# Editing a minibinder against a bacterial cytidine deaminase

Target, a bacterial cytidine deaminase: MSSVCRCKVADGELVKAAVKARKLAYCPYSKYRVGAVVVGASGAVYTGANVENASFGLTVCAERIAIFKAITGGEKAIKAVYVAAKMPNPCGACRQVMAEFMRPDGKVVLISATGEGRIRRVETQTLKTLLPHAFSPAGAGL

Starting minibinder: DEDEDETQYLFHESEHLYQDMQMAAMYGKGSKEYKEIRRQLRQIRRKLEKLYQRTGDPVIKWLLNILAQILQ

Folding the sequences together gives this model.
């Protein structure tokens, strides 16, 4: 799915797409592939994979790639994020970006898959469940 | 193998915790969030030290040098 699709896509299809998106990763330093799929408010689907840099501050995670594509593609909000890795664990930066565009009841799906693509576990959470681990906006007065 | 998988994961986690640390520092280096992130990076450094002793992997040595600079 290289183009934006506005038709409904079954949850299992989105899980498979996130696992496949890992193949797009540029991760020569860690070799750790992460794939992401984001569903915009319109229902359109956007994919991402991590893009590393030798300077750690410049590495961009798969979730942020997919979210940024969705927003610059015209979406005003994000309904769901699917993340696939051997041990999927959205970082604080990704949680913060999710919080910018998702409602607290927004869906976050964590997909554990082998390097060969075999799905081991699918865990569905809400963004609200993830918020205790995100950076607190209290320091910013928001 | 398991050592390689752990190295890849810990490398990945180091990248993300570094970015999280930089973001938390914008709100003050005394915050609980900043201190907790540094604690996690120190724990990763200790795990990588043990992994380096077992494997001799030069990628781990390189990462340990980065973590030393990041942590001071």

Every complex described here was modeled, and every binding outcome was predicted from those models rather than measured.

## The middle of the first helix

Design 1 made the binder edits H12Q, E15R, D20I and Y27L. H12 had rested on the target's Y32, E15 against its E52, F56 and T59, and D20 had hydrogen-bonded to its backbone at G92 and A93. Y27 had no stable partner. What the edits did was sharply reduce predicted binding. No reliable complex emerged. Isoleucine could not replace D20's hydrogen bonds, which was one plausible cause among several.

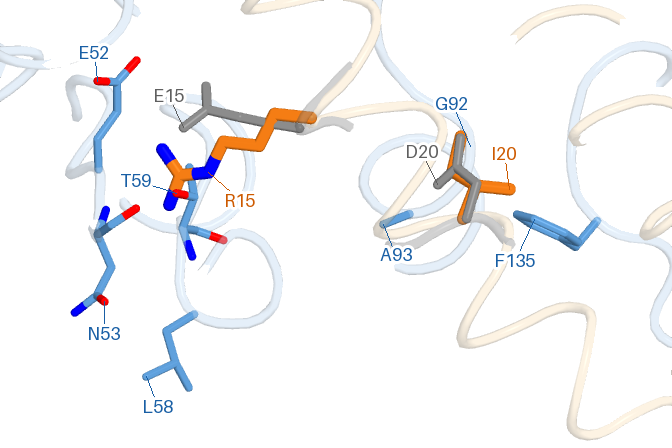
E15R and D20I overlaid on the earlier pose near target E52, T59, G92 and A93, with old side chains gray, new ones orange and target residues blue. The close-ups each come from a single predicted structure, whose polar contacts are dashed; the text follows the consensus of the predictions, so the two can differ.

Design 2 combined Q8R, Q19K, M23S and E33D. On the target, Q8 had touched S30, K31 and Y32, Q19 had hydrogen-bonded to R64 and the backbone of F56 and T59, M23 had touched A93 and F135, and E33 had met F135. Predicted binding was far weaker than that of the current lead, still the starting sequence. The pose was uncertain, but positive charges beside the target's K31 and R64 may have been repelled.

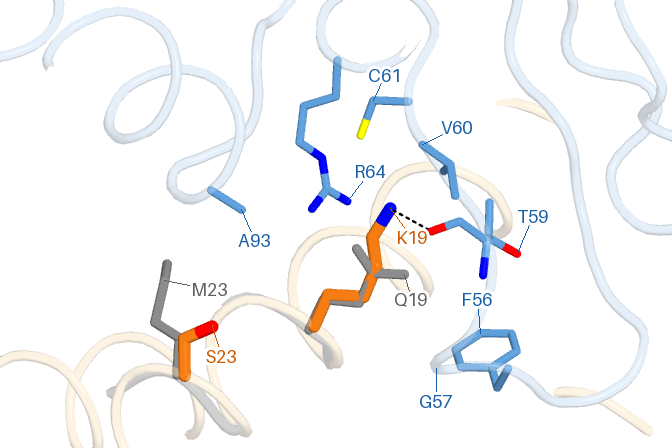
Q19K and M23S near target F56, T59, R64 and A93.

Design 3 paired E15S with I70R. E15 had hydrogen-bonded to the target's T59 while sitting close to the like-charged E52, and I70, in the third helix, had grazed the target's F56. The prediction read as a probable loss in affinity. S15 reached only F56, and R70 had no lasting contact. Serine removed the charge conflict but was perhaps too short to fill the site.

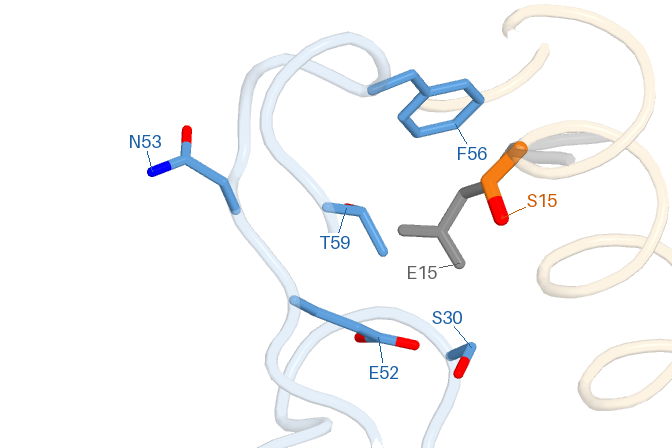
E15S beside target E52, F56 and T59.

Design 4 introduced Q8V and Y18D. Q8 had lain along the target's S30 to Y32 loop, and Y18 against its F56 and G57. With these edits, recognition was expected to deteriorate severely. The model found no dependable arrangement. Exchanging an aromatic ring for a carboxylate beside a phenylalanine was likely costly, although valine could have contributed.

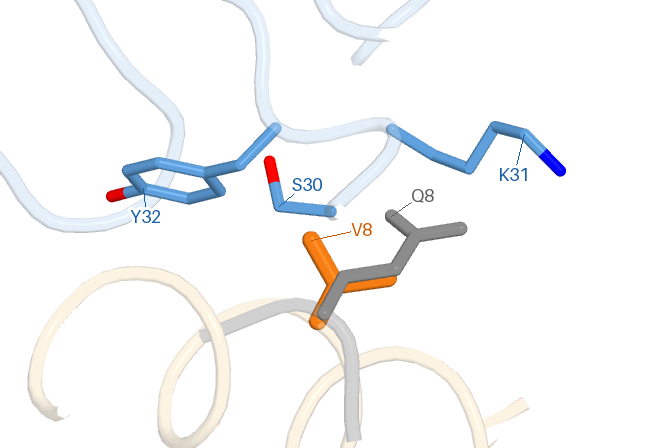
Q8V beside target S30, K31 and Y32.

Design 5 carried Y18S, D20I, A24V and E33N. Y18 had covered the target's F56, D20 had bonded to its G92 and A93 backbone, E33 had touched its F135, and A24 had no regular partner. This form was predicted to perform far worse than the current lead. It had no credible pose, possibly because both ring packing and backbone hydrogen bonding had been given up.

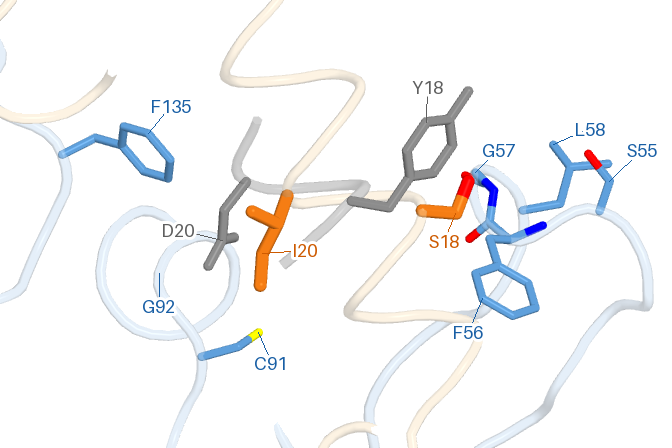
D20I and Y18S overlaid on the earlier pose near target F56, G57, C91 and G92.

## Around the target's C91 and F135

Design 6 made H16Q and E33M. H16 had leaned on the target's C91, and E33, in the second helix, on its F135. What the pair did was boost predicted binding, and both edits passed into the current lead. Q16 kept the C91 contact and added a hydrogen bond to the target's N89 backbone, while M33 only brushed its P132. The binder's D20 also met C91, though its E15 and Q19 lost some packing. The flexible amide's new bond was a likely explanation, but removing a charge near F135 may also have helped.

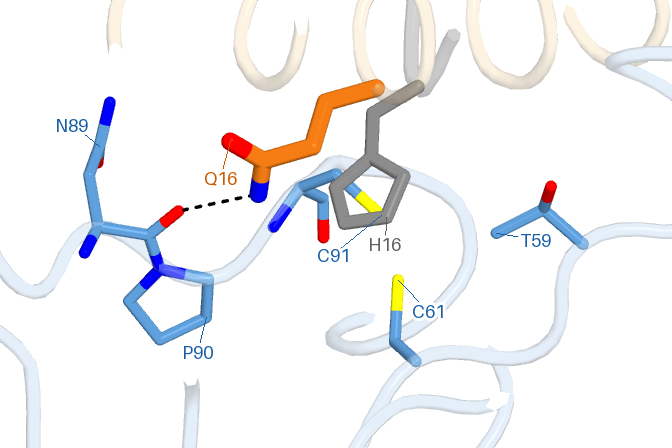
H16Q beside target N89, P90 and C91.

Design 7 brought in S14D, M23L, A24E and I66E. S14 had skimmed the target's F56, I66 had pressed against it, M23 had covered the target's G92, A93 and Q96, and A24 had no consistent contact. Computed binding was much weaker than the current lead's. No pose could be trusted. Carboxylates flanking F56 would have been hard to bury, which may account for the loss.

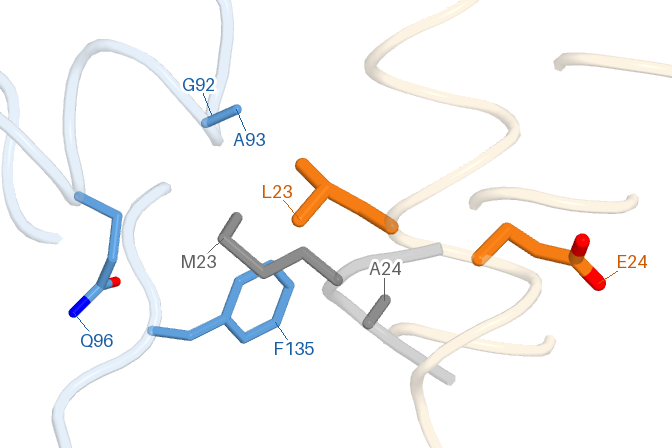
M23L and A24E overlaid on the earlier pose near target G92, A93, Q96 and F135.

Design 8 joined M23V, at the residue lying over the target's G92, A93 and Q96, to I44V, which had no steady role at the interface. The model suggested no real difference in affinity, and neither edit was kept. V23 touched the target's F135 instead, and V44 remained uninvolved. One nonpolar contact had apparently compensated for the others.

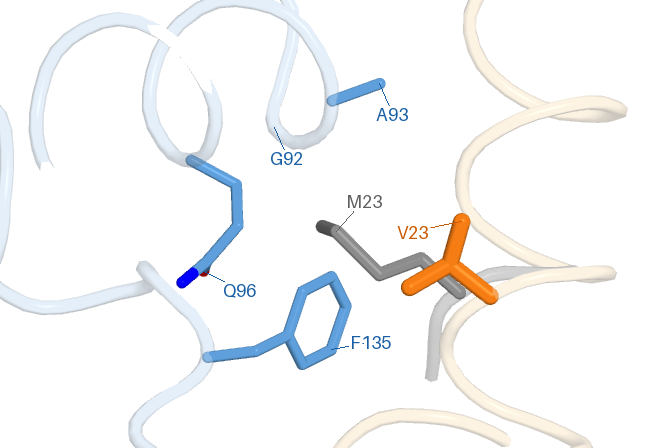
M23V among target G92, A93, Q96 and F135.

## The face against Y29, Y32 and F56

Design 9 made F11V and Q16H. F11 had spanned the target's Y29, S30 and F56, and Q16 had bonded to its N89 backbone. Recognition was predicted to deteriorate. V11 touched only S30, and H16 retained C91 but lost the hydrogen bond. That agreed with a benefit from glutamine at position 16, without separating it from the effect of valine.

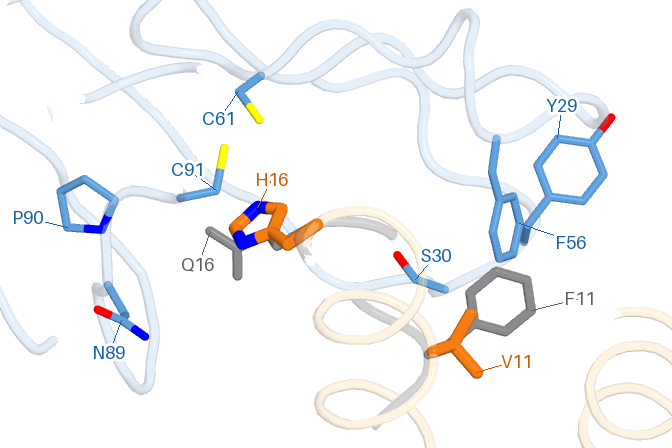
F11V and Q16H near target Y29, S30, F56, N89 and C91.

Design 10 combined F11Y and Y18G, changing two rings that had bordered the target's F56. This form performed worse than the current lead in the prediction. Y11 preserved the contacts with the target's Y29, S30 and F56, whereas G18 held none. Glycine was the likelier cause, since it removed a packing surface and tends to destabilize helices.

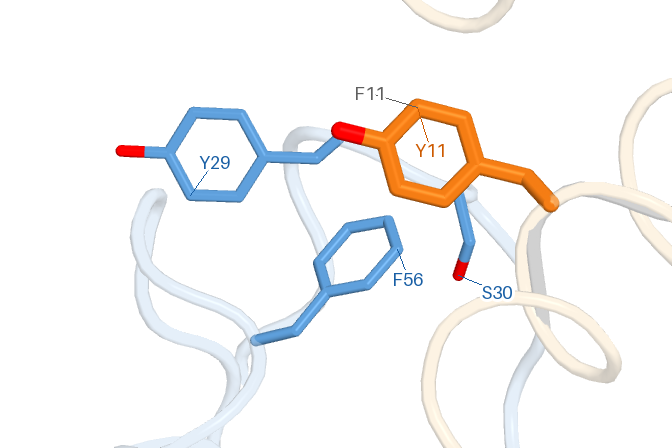
F11Y against target Y29, S30 and F56.

Design 11 carried H12W, S14F, M33T and L63M. On the target, H12 had touched Y32 and L63 had touched F56, while S14 and M33 had only grazed F56 and P132, respectively. What these edits did was reduce predicted binding. W12 spread across the target's Y32, V34, N50, E52, T59 and C61, F14 met F56 and T33 met F135, but M63 lost contact. The binder's Y18, D20 and M23 each lost some packing, so the larger rings may have shifted the helix. The added contacts brought no net benefit.

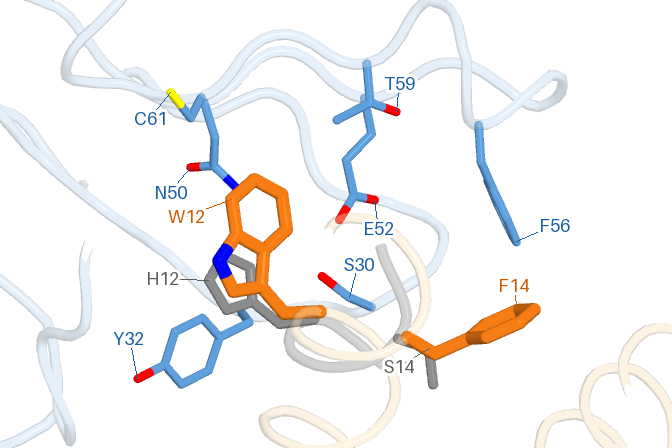
H12W and S14F near target Y32, N50, E52, F56, T59 and C61.

Design 12 paired F11D with Q19E. F11 had lain against the target's Y29, S30 and F56, and Q19 had bonded to its R64 and backbone. Predicted binding fell far below that of the current lead, and no convincing complex formed. Glutamate might have paired with R64, but it lacked glutamine's ability to donate hydrogen bonds. Aspartate also put a charge between aromatic rings, and either edit could have been responsible.

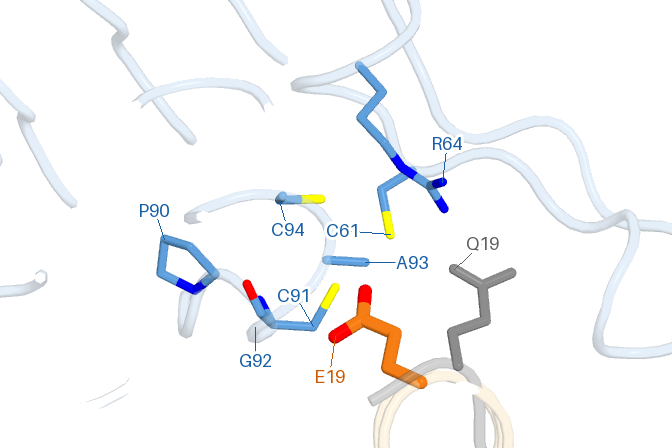
Q19E overlaid on the earlier pose near target C61, R64, C91 and G92.

Design 13 made Q8V and Y18L, at residues that had touched the target's S30 to Y32 loop and its F56 and G57, respectively. The prediction pointed to a large loss in affinity, with no well-defined pose. Leucine preserved nonpolar character, so either position 18 needed more than that, or valine was poorly suited to position 8.

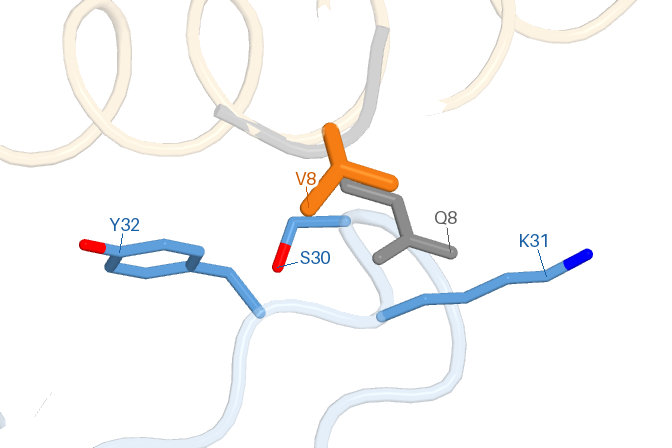
Q8V next to target S30, K31 and Y32.

## Around the target's E52 and T59

Design 14 introduced Q19H and Y27F. Q19 had bonded to the target's R64 and the backbone of F56 and T59, while Y27 had lightly touched its F135 and P137. Recognition was expected to deteriorate. H19 kept the R64 bond and met the target's G57 but lost the backbone bonds, and F27 touched the target's A140. The rigid imidazole probably could not reproduce the amide's geometry.

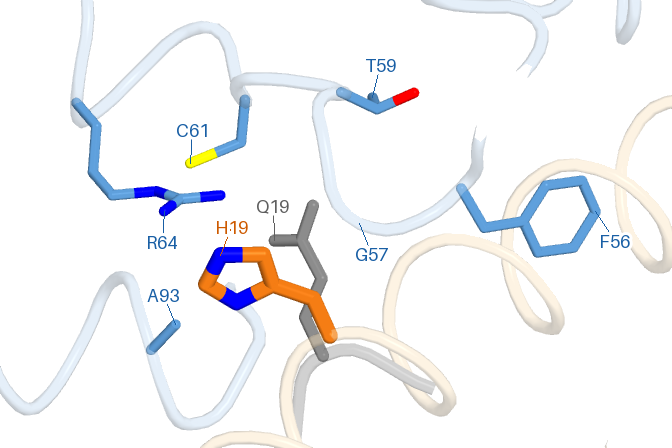
Q19H among target F56, G57, T59 and R64.

Design 15 combined Q8V with E15Q. Q8 had touched the target's S30, K31 and Y32, and E15 had sat against its E52 and F56, hydrogen-bonded to T59. This form was computed to perform far worse than the current lead. V8 lost S30, while Q15 shed both the charge conflict and the T59 bond. Q8V had now accompanied large losses with different partners, which cast suspicion on this short, branched residue, a poor helix former, although it was never tested alone.

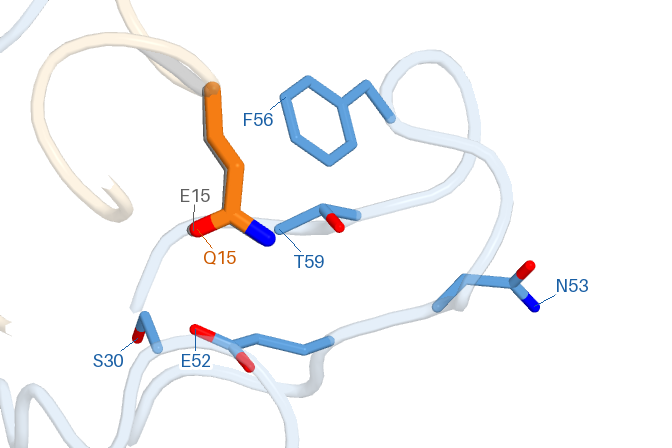
E15Q beside target E52, F56 and T59.

Design 16 made E15M, again at the acid beside the target's E52, and V59M, at a third-helix residue that had just reached the target's Y29. What the pair did was raise predicted binding, and both edits entered the current lead. M15 nestled against the target's Y29, E52, F56 and T59, and M59 also settled on Y29. Given the results with serine and glutamine, removing the charge seemed insufficient, and filling the site with a long nonpolar chain probably mattered. M59 may have shared the credit.

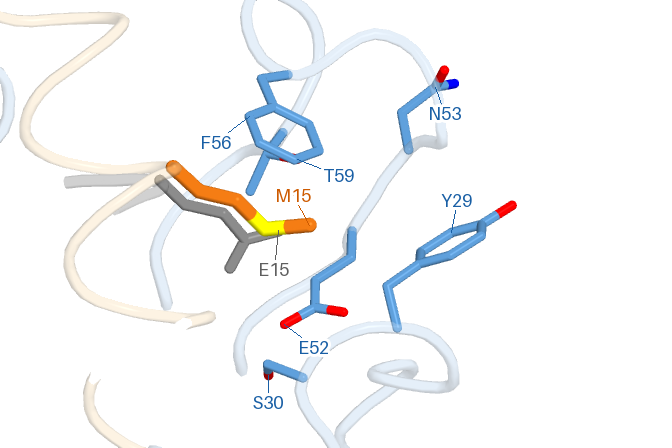
M15, from the E15M edit, among target Y29, E52, F56 and T59.

## The third helix and the target's F56

Design 17 carried Q8S, F11A, L63E and I66Y. Q8 had lined the target's S30 to Y32 loop, F11 had touched its Y29, S30 and F56, and L63 and I66 had flanked F56. Predicted binding was far weaker than the current lead's. S8 and Y66 bonded to the target's backbone at S30 and F56, respectively, but A11 touched only S30, E63 lay against F56, and the binder's M59 left Y29. The new bonds apparently could not offset lost packing and a charge beside the ring.

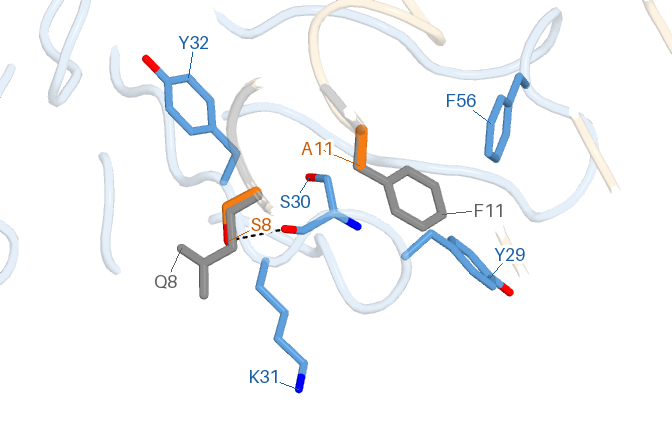
Q8S and F11A near target Y29, S30, K31, Y32 and F56.

Design 18 paired D5E with I66K. D5 had formed a salt bridge with the target's K86, and I66 had rested on its F56. The model indicated no real change in affinity, so the current lead stood. E5 kept the salt bridge. K66 still lay on F56 and added a hydrogen bond to the target's A54 backbone, while the binder's I70 also met F56. Lysine's long hydrocarbon stem could plausibly stand in for isoleucine.

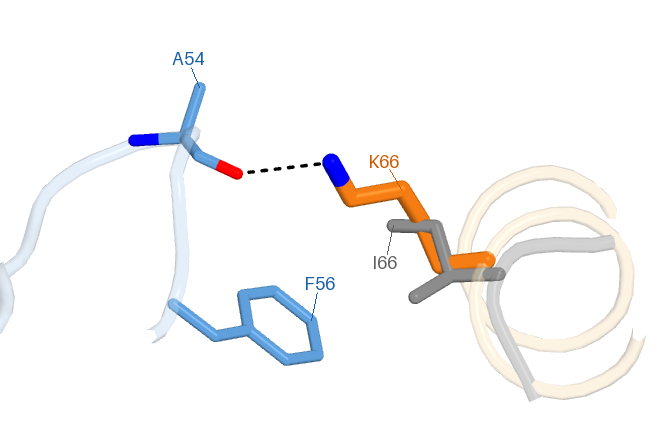
I66K beside target A54 and F56.

Design 19 combined F11I, E13R, L63A and I66K. F11, L63 and I66 had all bordered the target's F56, with F11 also touching its Y29 and S30, and E13 had grazed its N89. Recognition was predicted to improve, and all these edits were retained. I11 touched only S30, A63 made no stable contact, and R13 merely skimmed the target's N89 and C91. K66 again bonded to the A54 backbone, and I70 again met F56. The contacts did not explain the gain well. I66K had brought none alongside D5E, so the other edits or their combination probably mattered.

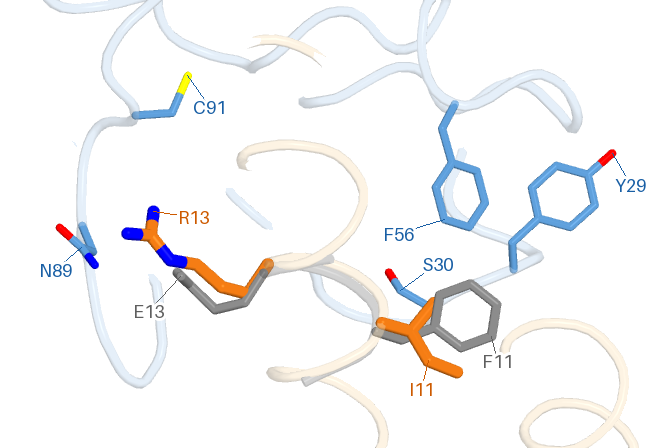
F11I and E13R near target Y29, S30, F56, N89 and C91.

## What the target favored

Design 19 was the best overall, with a confidently modeled interface and far better predicted binding than the start. It carried F11I, E13R, E15M, H16Q, E33M, V59M, L63A and I66K.

Final minibinder: DEDEDETQYLIHRSMQLYQDMQMAAMYGKGSKMYKEIRRQLRQIRRKLEKLYQRTGDPMIKWALNKLAQILQ

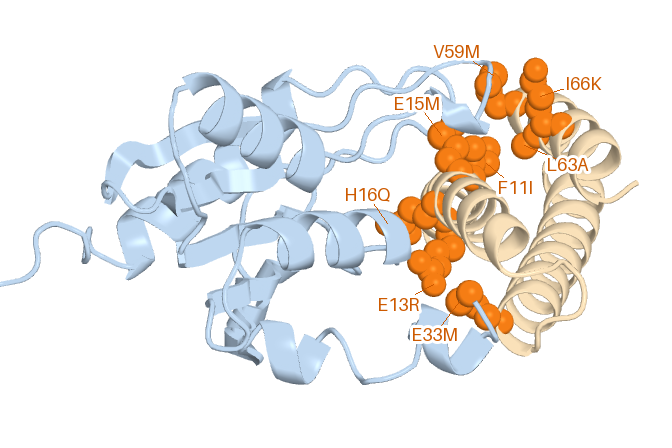
The final complex, with the target pale blue, the binder pale orange and side chains that differ from the start shown as orange spheres.

The predictions favored a first helix anchored by hydrogen bonds to the target's backbone. Glutamine at binder position 16 reached N89, glutamine at 19 reached F56 and T59 as well as the R64 side chain, and aspartate at 20 reached G92 and A93. Toward the helix's start, an acid at 5 paired with the target's K86, while Q8, Y9 and H12 lay around its Y32.

They also favored nonpolar cover for the target's Y29 and F56, supplied by methionine at binder positions 15 and 59, tyrosine at 18, W62, I70 and the stem of K66. Position 23 accepted methionine or valine, position 11 could shrink to isoleucine, and position 63 could shrink to alanine in the final combination.

The predictions disfavored designs that placed new carboxylates beside the target's F56, shortened binder residue 15, or replaced Q8, Y18, Q19 or D20. Extra bulk at positions 12 and 14 added contacts without a predicted gain. Because edits always came in groups, each of these preferences remained an inference.